Reshaping a nanobody against a chorismate mutase

Our starting design was a nanobody modelled against chorismate mutase from a Spirochaetales bacterium, with its binding loops and part of its framework lying across one helix.

Target: MESRVVAIRGAIQIAEDSCTAIGEATGRLFHAICMANTLLEEEMISIMFSLTPDLKSMNPATALRRNYPSIMVPLFCTQEAVIEGMLPRTIRVIIHCYSTREEIKHIYLDGAATLRRDLENNYS

Starting nanobody: EVKLVESGGGLVQPGGSLRLSCAASGSISSFYAIGWYRQTPGKQRDLVADIESRGHIYYGDSVKGRFTISRDNTKNTVYLQMNSLKPEDTAVYYCYGMVTLNDIYWGQGTQVTVSS

Modelled complex:
């Protein structure tokens, strides 16, 4: 299959609003996406995070740079809208990248696994 | 430069077990991740298992519950215990080490064949 631009989604729910929890969760989520999709940084176009409003202690983009100090891919982070019934304490990510893979694996960890039950992954 | 050397592959009957080893030339505690991929003829390499630097372990869907990855940082060695082997587990198993997001090192591979 020829190379094409794809979007890979992921999410992770964490237990508490702390720099340590956000840092570890961001690293786990990003790692799981890279391994499941055999994804190298040079294939990435951009990484966009979102946080639910109850997470205030650390920017996931900052956390990712601390986990991977030499990362060069553009990073961005936004806050999620407050919607009734939303899953709390959740970090979401979308990665735009080039891929030749036929199947893309979206990654939902810990409590976020309930968001995409038909796309179950086991990076826990 | 990092060098990875696999061992422990071979021929085994269905339902059997094998233990793979991968010896690294450098300290594996400094790697972001270390683990195993496998490849069957005509297919892309698939994740089998890895351990990332904080100790989190990831398994591919087809092997979870049957395979166990572990490491010994003092020997700079990672292990893959493979139980309840099936014919579809037949593949070349590659050790890999990730030092950066673009610095991935591969071993030469070890053949595992599950056949009666």
């Amino acid at each position: 299959m020829e190379s094409r631009v794809v979007a890979i989604r992921g999410a992770i729910q964490i237990a508490e609003d702390s720099c340590t929890a956000i840092g570890e969760a961001t690293g786990r989520l990003f790692h799981a996406i890279c391994m499941a999709n055999t994804l190298l940084e040079e294939e990435m176009i951009s990484i966009m995070f979102s946080l639910t409003p109850d997470l205030k202690s650390m920017n996931p983009a900052t956390a990712l740079r601390r986990n991977y100090p030499s990362i060069m891919v553009p990073l961005f982070c936004t806050q999620e809208a407050v919607i009734e019934g939303m899953l709390p304490r959740t970090i979401r990510v979308i990665i735009h990248c080039y891929s030749t893979r036929e199947e893309i694996k979206h990654i939902y960890l810990d409590g976020a696994a309930t968001l995409r039950r038909d796309l179950e992954n086991n990076y826990s | 430069e990092v060098k990875l050397v696999e061992s422990g592959g071979g021929l085994v009957q269905p339902g059997g077990s094998l233990r793979l080893s991968c010896a690294a030339s450098g300290s594996i505690s400094s790697f972001y991740a270390i683990g195993w991929y496998r490849q069957t003829p005509g297919k892309q390499r698939d994740l089998v298992a890895d351990i990332e630097s904080r100790g989190h372990i990831y398994y591919g869907d087809s092997v979870k519950g049957r395979f166990t990855i572990s490491r010994d940082n003092t020997k700079n060695t990672v292990y893959l215990q493979m139980n309840s082997l099936k014919p579809e587990d037949t593949a070349v198993y590659y050790c890999y080490g990730m030092v950066t997001l673009n610095d991935i090192y591969w071993g030469q591979g070890t053949q595992v064949t599950v056949s009666s």

Residues are numbered sequentially along each chain, without an antibody numbering scheme. The nanobody's CDR2 followed the target helix from Glu24 to Met35, while CDR1 met the target's His31 and Tyr68. Framework and CDR3 side chains surrounded the target's Met35, and the tip of CDR3 reached toward its Phe30 and Glu41. All structures and binding effects here were computed, and none was measured in a laboratory.

Each step changed the nanobody and was compared with the working design, the best one up to that point. We began with Glu52Met in CDR2, where the glutamate rested against the target's His31. Predicted affinity increased sharply, and this became the working design. Methionine kept that contact and added the target's Arg28. A flexible, uncharged chain probably lay along the helix more easily than a carboxylate, which is costly to shield from water.

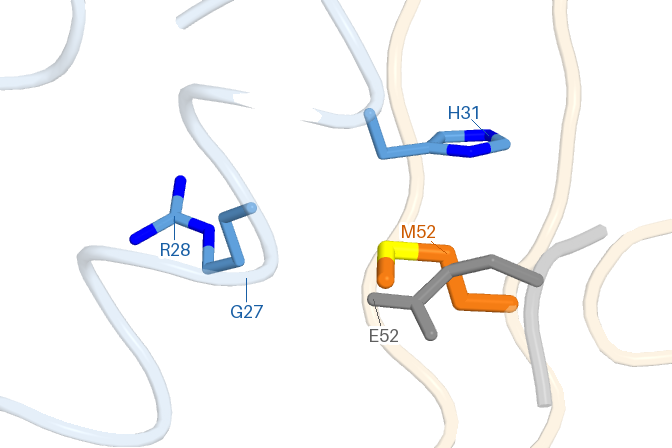
Glu52Met near the target's Gly27, Arg28 and His31, with the old side chain in gray, the new one in orange and target residues in blue. Each close-up shows one of several predicted models, with close polar atoms joined by dashes; the text follows the consensus of the predictions, so the two can differ.

Next came Tyr58Lys in CDR2 and Asn102Thr in CDR3. The tyrosine touched the target's Ala32, Leu109 and Tyr123, while the asparagine only grazed its Leu40 and Glu41. The calculation strongly disfavored the pair. No reliable pose emerged, so removing the ring from a largely nonpolar patch is only a possible cause.

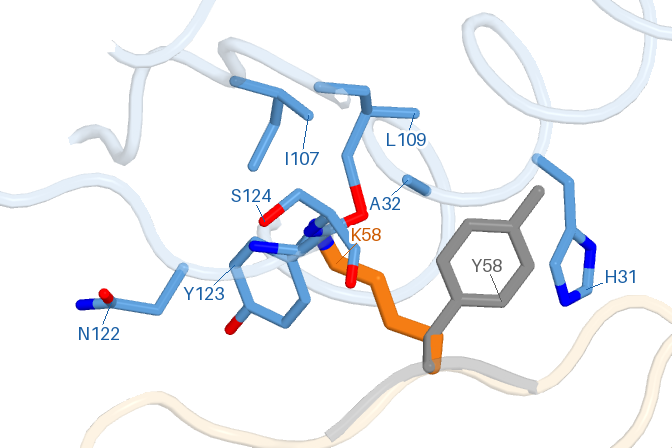
Tyr58Lys laid onto the earlier design's pose, near the target's Ala32, Ile107, Leu109 and Tyr123.

Phe31Leu in CDR1 and Thr100Ser in CDR3 changed two residues with no lasting hold on the target. Together they were predicted to stabilize the complex, and both were kept. Neither new side chain engaged the target, although the nanobody's Tyr32 regained a hydrogen bond to the target's Tyr68. The effect may have been indirect, through loop shape.

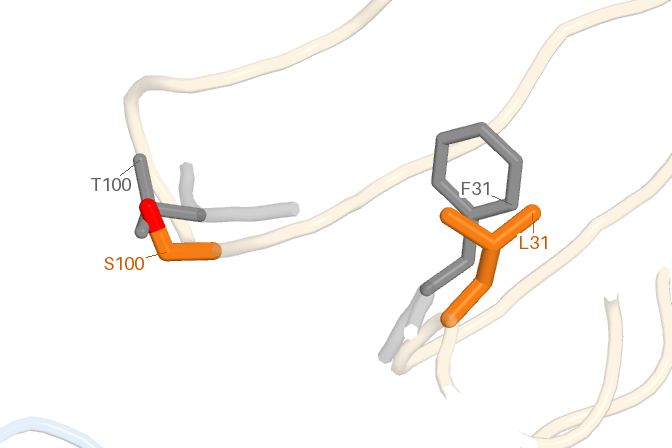
Phe31Leu and Thr100Ser, with no target residue close enough to be drawn.

We then came to Tyr32Asn in CDR1 and Arg54Gly in CDR2. The tyrosine lay against the target's His31 and Tyr68, hydrogen bonding to the latter, and the arginine brushed its Glu24. Predicted affinity stayed about level, and the working design stood. Neither replacement made a persistent contact, and CDR3 lost its contacts with the target's Glu41. The contacts do not explain why these losses cost so little.

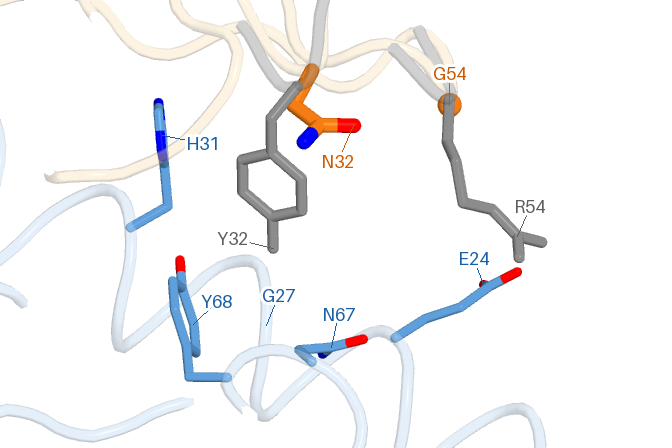
Tyr32Asn and Arg54Gly, with the target's Glu24, His31, Asn67 and Tyr68.

Leu101Phe and Asn102Arg altered the tip of CDR3. The leucine sat against the target's Phe30, Glu41 and Tyr68, and the asparagine hydrogen bonded to that glutamate. This step was predicted to destabilize the complex severely. Yet the phenylalanine reached the target's Phe30, Cys34, Met35 and Tyr68, and the arginine formed a salt bridge with its Glu41. The nanobody's Tyr58 lost touch with the target's Ile107, so the bulkier tip may have shifted the fit elsewhere.

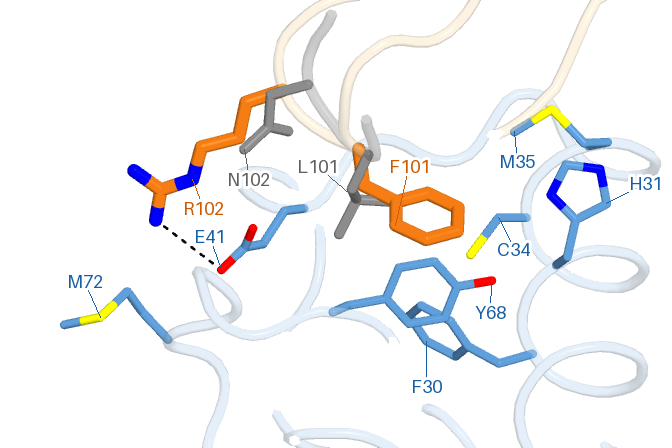
Leu101Phe and Asn102Arg among the target's Phe30, Cys34, Met35, Glu41 and Tyr68.

The following step paired Tyr32Arg with Tyr96Phe. The CDR1 tyrosine still touched the target's His31 and Tyr68, and the one at the base of CDR3 touched its Met35. The calculation favored the pair, and both entered the working design. Arginine lay against the target's Tyr68 and hydrogen bonded to the backbone of its Asn67, while phenylalanine kept the Met35 contact. Either the new backbone bond or shedding a hydroxyl beside a nonpolar residue could have helped.

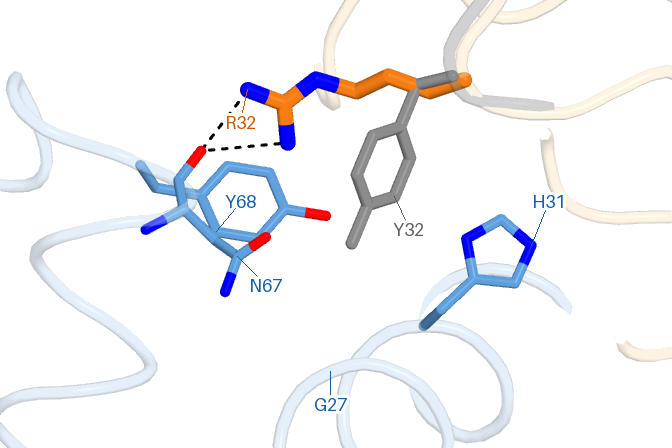
Tyr32Arg beside the target's His31, Asn67 and Tyr68.

Met52Phe replaced the methionine lying along the target's Arg28 and His31. Predicted affinity decreased steeply. The ring kept both contacts and added the target's Gly27, but the nanobody's framework Tyr37 lost contact with the target's Thr38. A rigid ring may have been too bulky to let the rest of the surface settle against the helix.

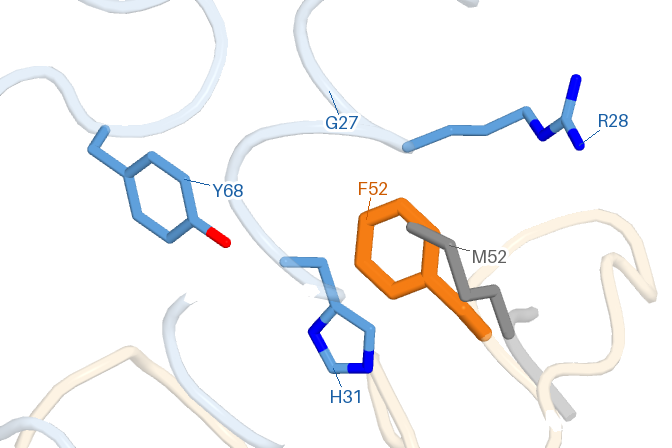
Met52Phe against the target's Gly27, Arg28 and His31.

With Tyr58Arg and Leu101Arg, we turned to a tyrosine covering the target's Ala32, Ile107 and Leu109, and a leucine nestled among its Phe30, Cys34 and Tyr68. The result was strongly disfavored by the calculation, which could not place the nanobody with confidence. Both patches are largely nonpolar and would plausibly resist a buried charge.

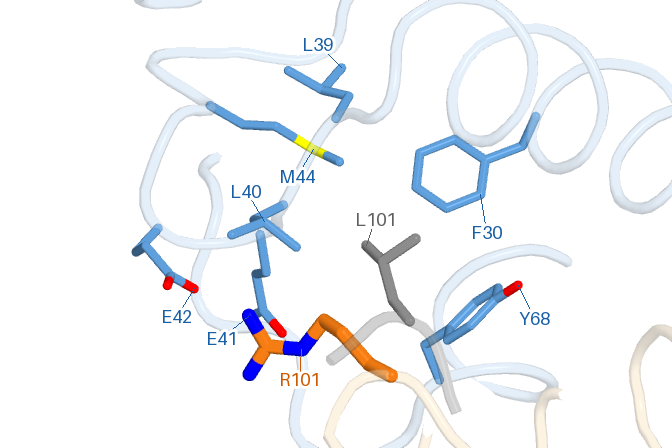
Leu101Arg laid onto the earlier design's pose, near the target's Phe30, Glu41 and Tyr68.

Asp50Ala in CDR2 came with Ile104Leu in CDR3. The aspartate hydrogen bonded to the target's His31, and the isoleucine skimmed its Met35. A large decrease in predicted affinity followed. Alanine touched the target's Met35 and leucine its Leu40, but the hydrogen bond was gone, as were contacts with its Glu24, Arg28 and Cys34. The aspartate may have helped align the interface, though it was not changed alone.

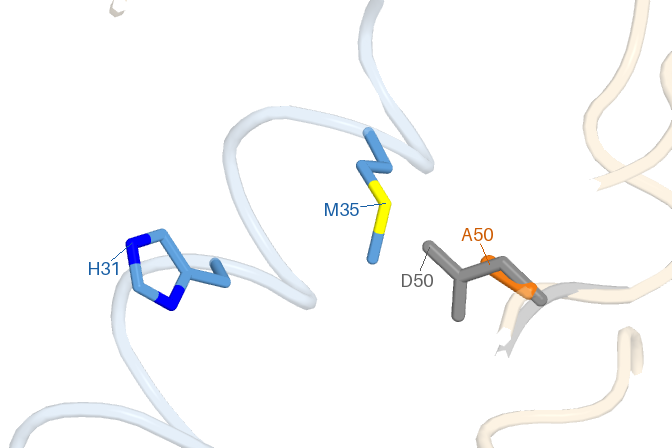
Asp50Ala near the target's His31 and Met35.

Ala33Thr in CDR1 was combined with Met52Tyr. The alanine made only glancing contact with the target's His31, while the methionine lay along its Arg28 and His31. These changes were predicted to destabilize the complex greatly, and left no trustworthy pose. Crowding by a ring at position 52 would agree with the phenylalanine result, although the threonine could also have contributed.

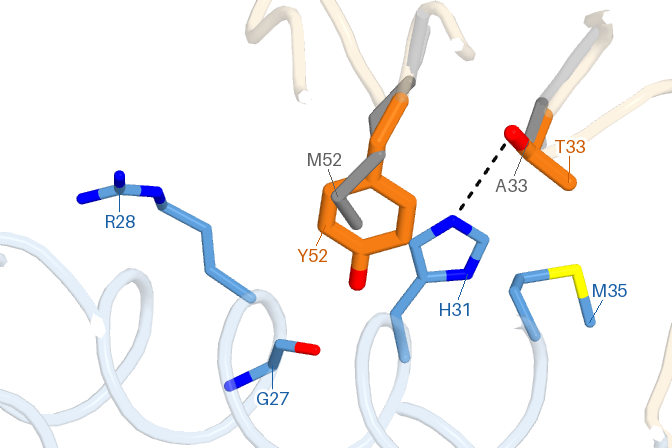
Met52Tyr and Ala33Thr, with the target's Gly27, Arg28, His31 and Met35.

Arg54Tyr changed an arginine that by now formed a salt bridge with the target's Glu24. Predicted affinity decreased. The tyrosine found no stable partner, suggesting that the charge pair was useful in this design. Glycine had been tolerated earlier, but alongside another change and when the arginine scarcely reached the glutamate.

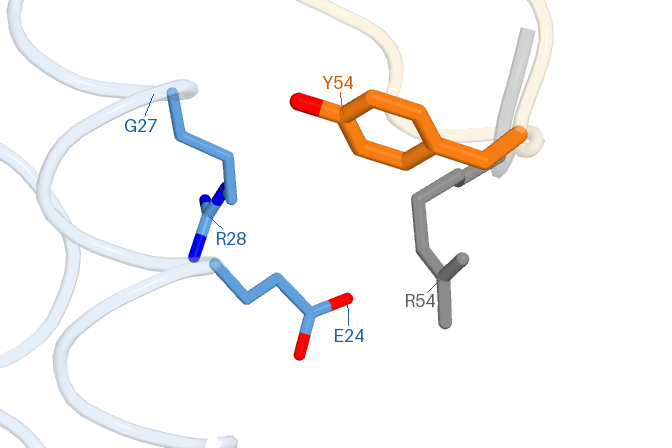
Arg54Tyr near the target's Glu24, Gly27 and Arg28.

Leu101Val and Asn102Lys returned us to CDR3, where the leucine met the target's Phe30, Cys34 and Tyr68, and the asparagine hydrogen bonded to the backbone of its Glu41. The calculation disfavored this pair by a wide margin. The shorter valine missed the target's Cys34, and lysine traded the backbone bond for a salt bridge with the glutamate. Contacts with the target's Thr38 and Ile107 also disappeared. An exposed charge pair probably could not offset a looser fit.

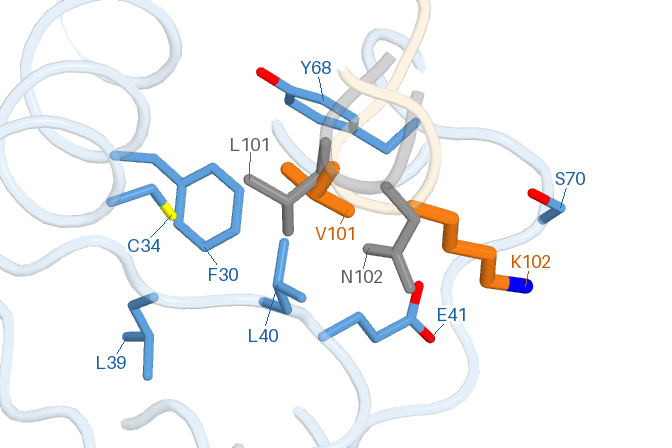
Leu101Val and Asn102Lys, with the target's Phe30, Cys34, Glu41 and Tyr68.

Tyr58Glu and Asn102Ile replaced the ring over the target's Ala32, Ile107 and Leu109 and the amide bonded to its Glu41 backbone. Here predicted affinity decreased sharply. The glutamate left the nonpolar patch for a salt bridge with the target's Arg28, and isoleucine, whose side chain cannot hydrogen bond, only brushed its Leu40 and Glu41. Either loss could account for the result.

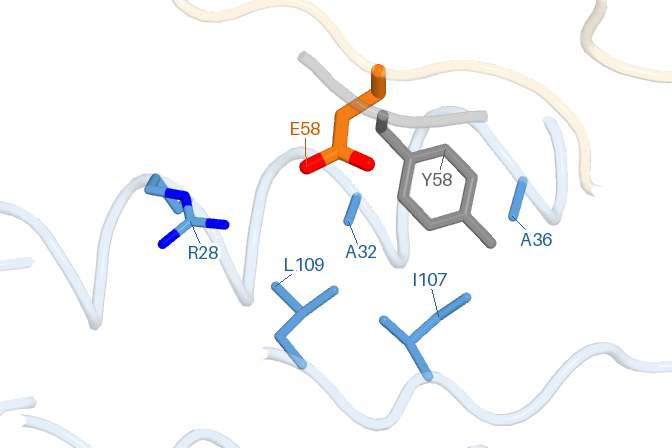
Tyr58Glu with the target's Arg28, Ala32, Ile107 and Leu109.

Tyr58Phe changed that same ring, together with Ile104Phe at the residue skimming the target's Met35. The calculation had no clear preference, so the working design was retained. The nanobody's Phe58 covered the same patch plus the target's Ala36, suggesting that the hydroxyl was dispensable. Its Phe104 gained contact with the target's Met35 as its Met98 lost it, perhaps an even trade.

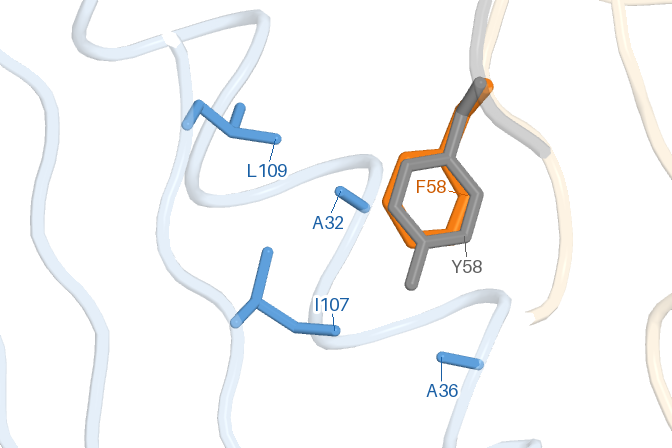
Tyr58Phe over the target's Ala32, Ala36, Ile107 and Leu109.

Asp50Leu and Leu101Ala involved the aspartate bonded to the target's His31 and the leucine among its Phe30, Cys34 and Tyr68. The combination was predicted to be strongly destabilizing, and no dependable pose was found. Leucine cannot supply the hydrogen bond and alanine would fill little of the nonpolar site, so either could have been responsible.

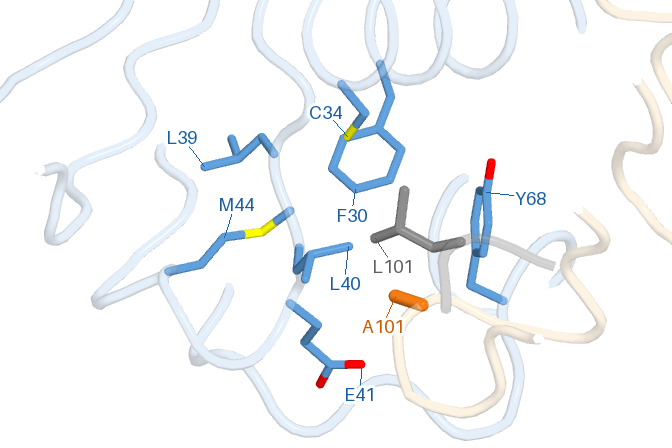
Leu101Ala near the target's Phe30, Cys34, Glu41 and Tyr68.

Met98His changed a CDR3 methionine resting on the target's Met35. The calculation disfavored it. Histidine kept that contact and added the target's His31, but the salt bridge to its Glu24 and the contact with its Cys34 were lost. A stiffer, more polar side chain probably suited this spot less well.

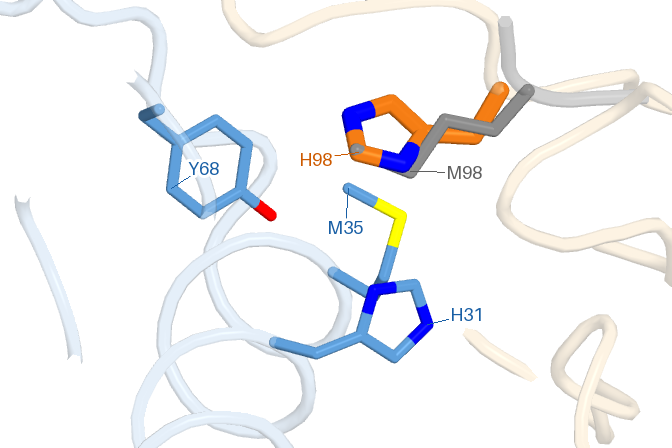
Met98His beside the target's His31, Met35 and Tyr68.

The best design overall therefore carried Phe31Leu, Tyr32Arg, Glu52Met, Tyr96Phe and Thr100Ser. Its predicted affinity was far above that of the start, and its interface was modelled with confidence.

Final nanobody: EVKLVESGGGLVQPGGSLRLSCAASGSISSLRAIGWYRQTPGKQRDLVADIMSRGHIYYGDSVKGRFTISRDNTKNTVYLQMNSLKPEDTAVYYCFGMVSLNDIYWGQGTQVTVSS

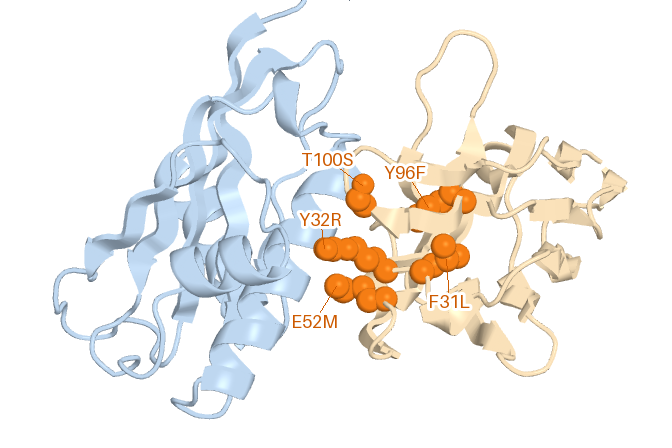
The whole final complex, with the target in pale blue, the nanobody in pale orange and side chains that differ from the start as orange spheres.

So what did this target want? Along its central helix, the predictions favored a flexible, uncharged methionine at nanobody position 52, the only gain traced to a single change. They also favored keeping the nanobody's Arg54 opposite the target's Glu24 and its Met98 against the target's Met35, which was further enclosed by the nanobody's Tyr37, Leu47 and Phe96. At the edge, the nanobody's Gln44, Arg45 and Asp46 met the target's Arg101, though these were never varied.

The remaining preferences came from paired changes and are less certain. The predictions favored an aromatic ring at nanobody position 58 over the target's Ala32, Ile107 and Leu109, and a leucine at 101 beside its Phe30, Cys34 and Tyr68. They favored hydrogen bonding from aspartate at 50 to the target's His31, and from arginine at 32 and asparagine at 102 to the target's backbone. They disfavored rings at 52, charges at 58 or 101, resizing the leucine at 101, and giving up a snug fit for a new salt bridge.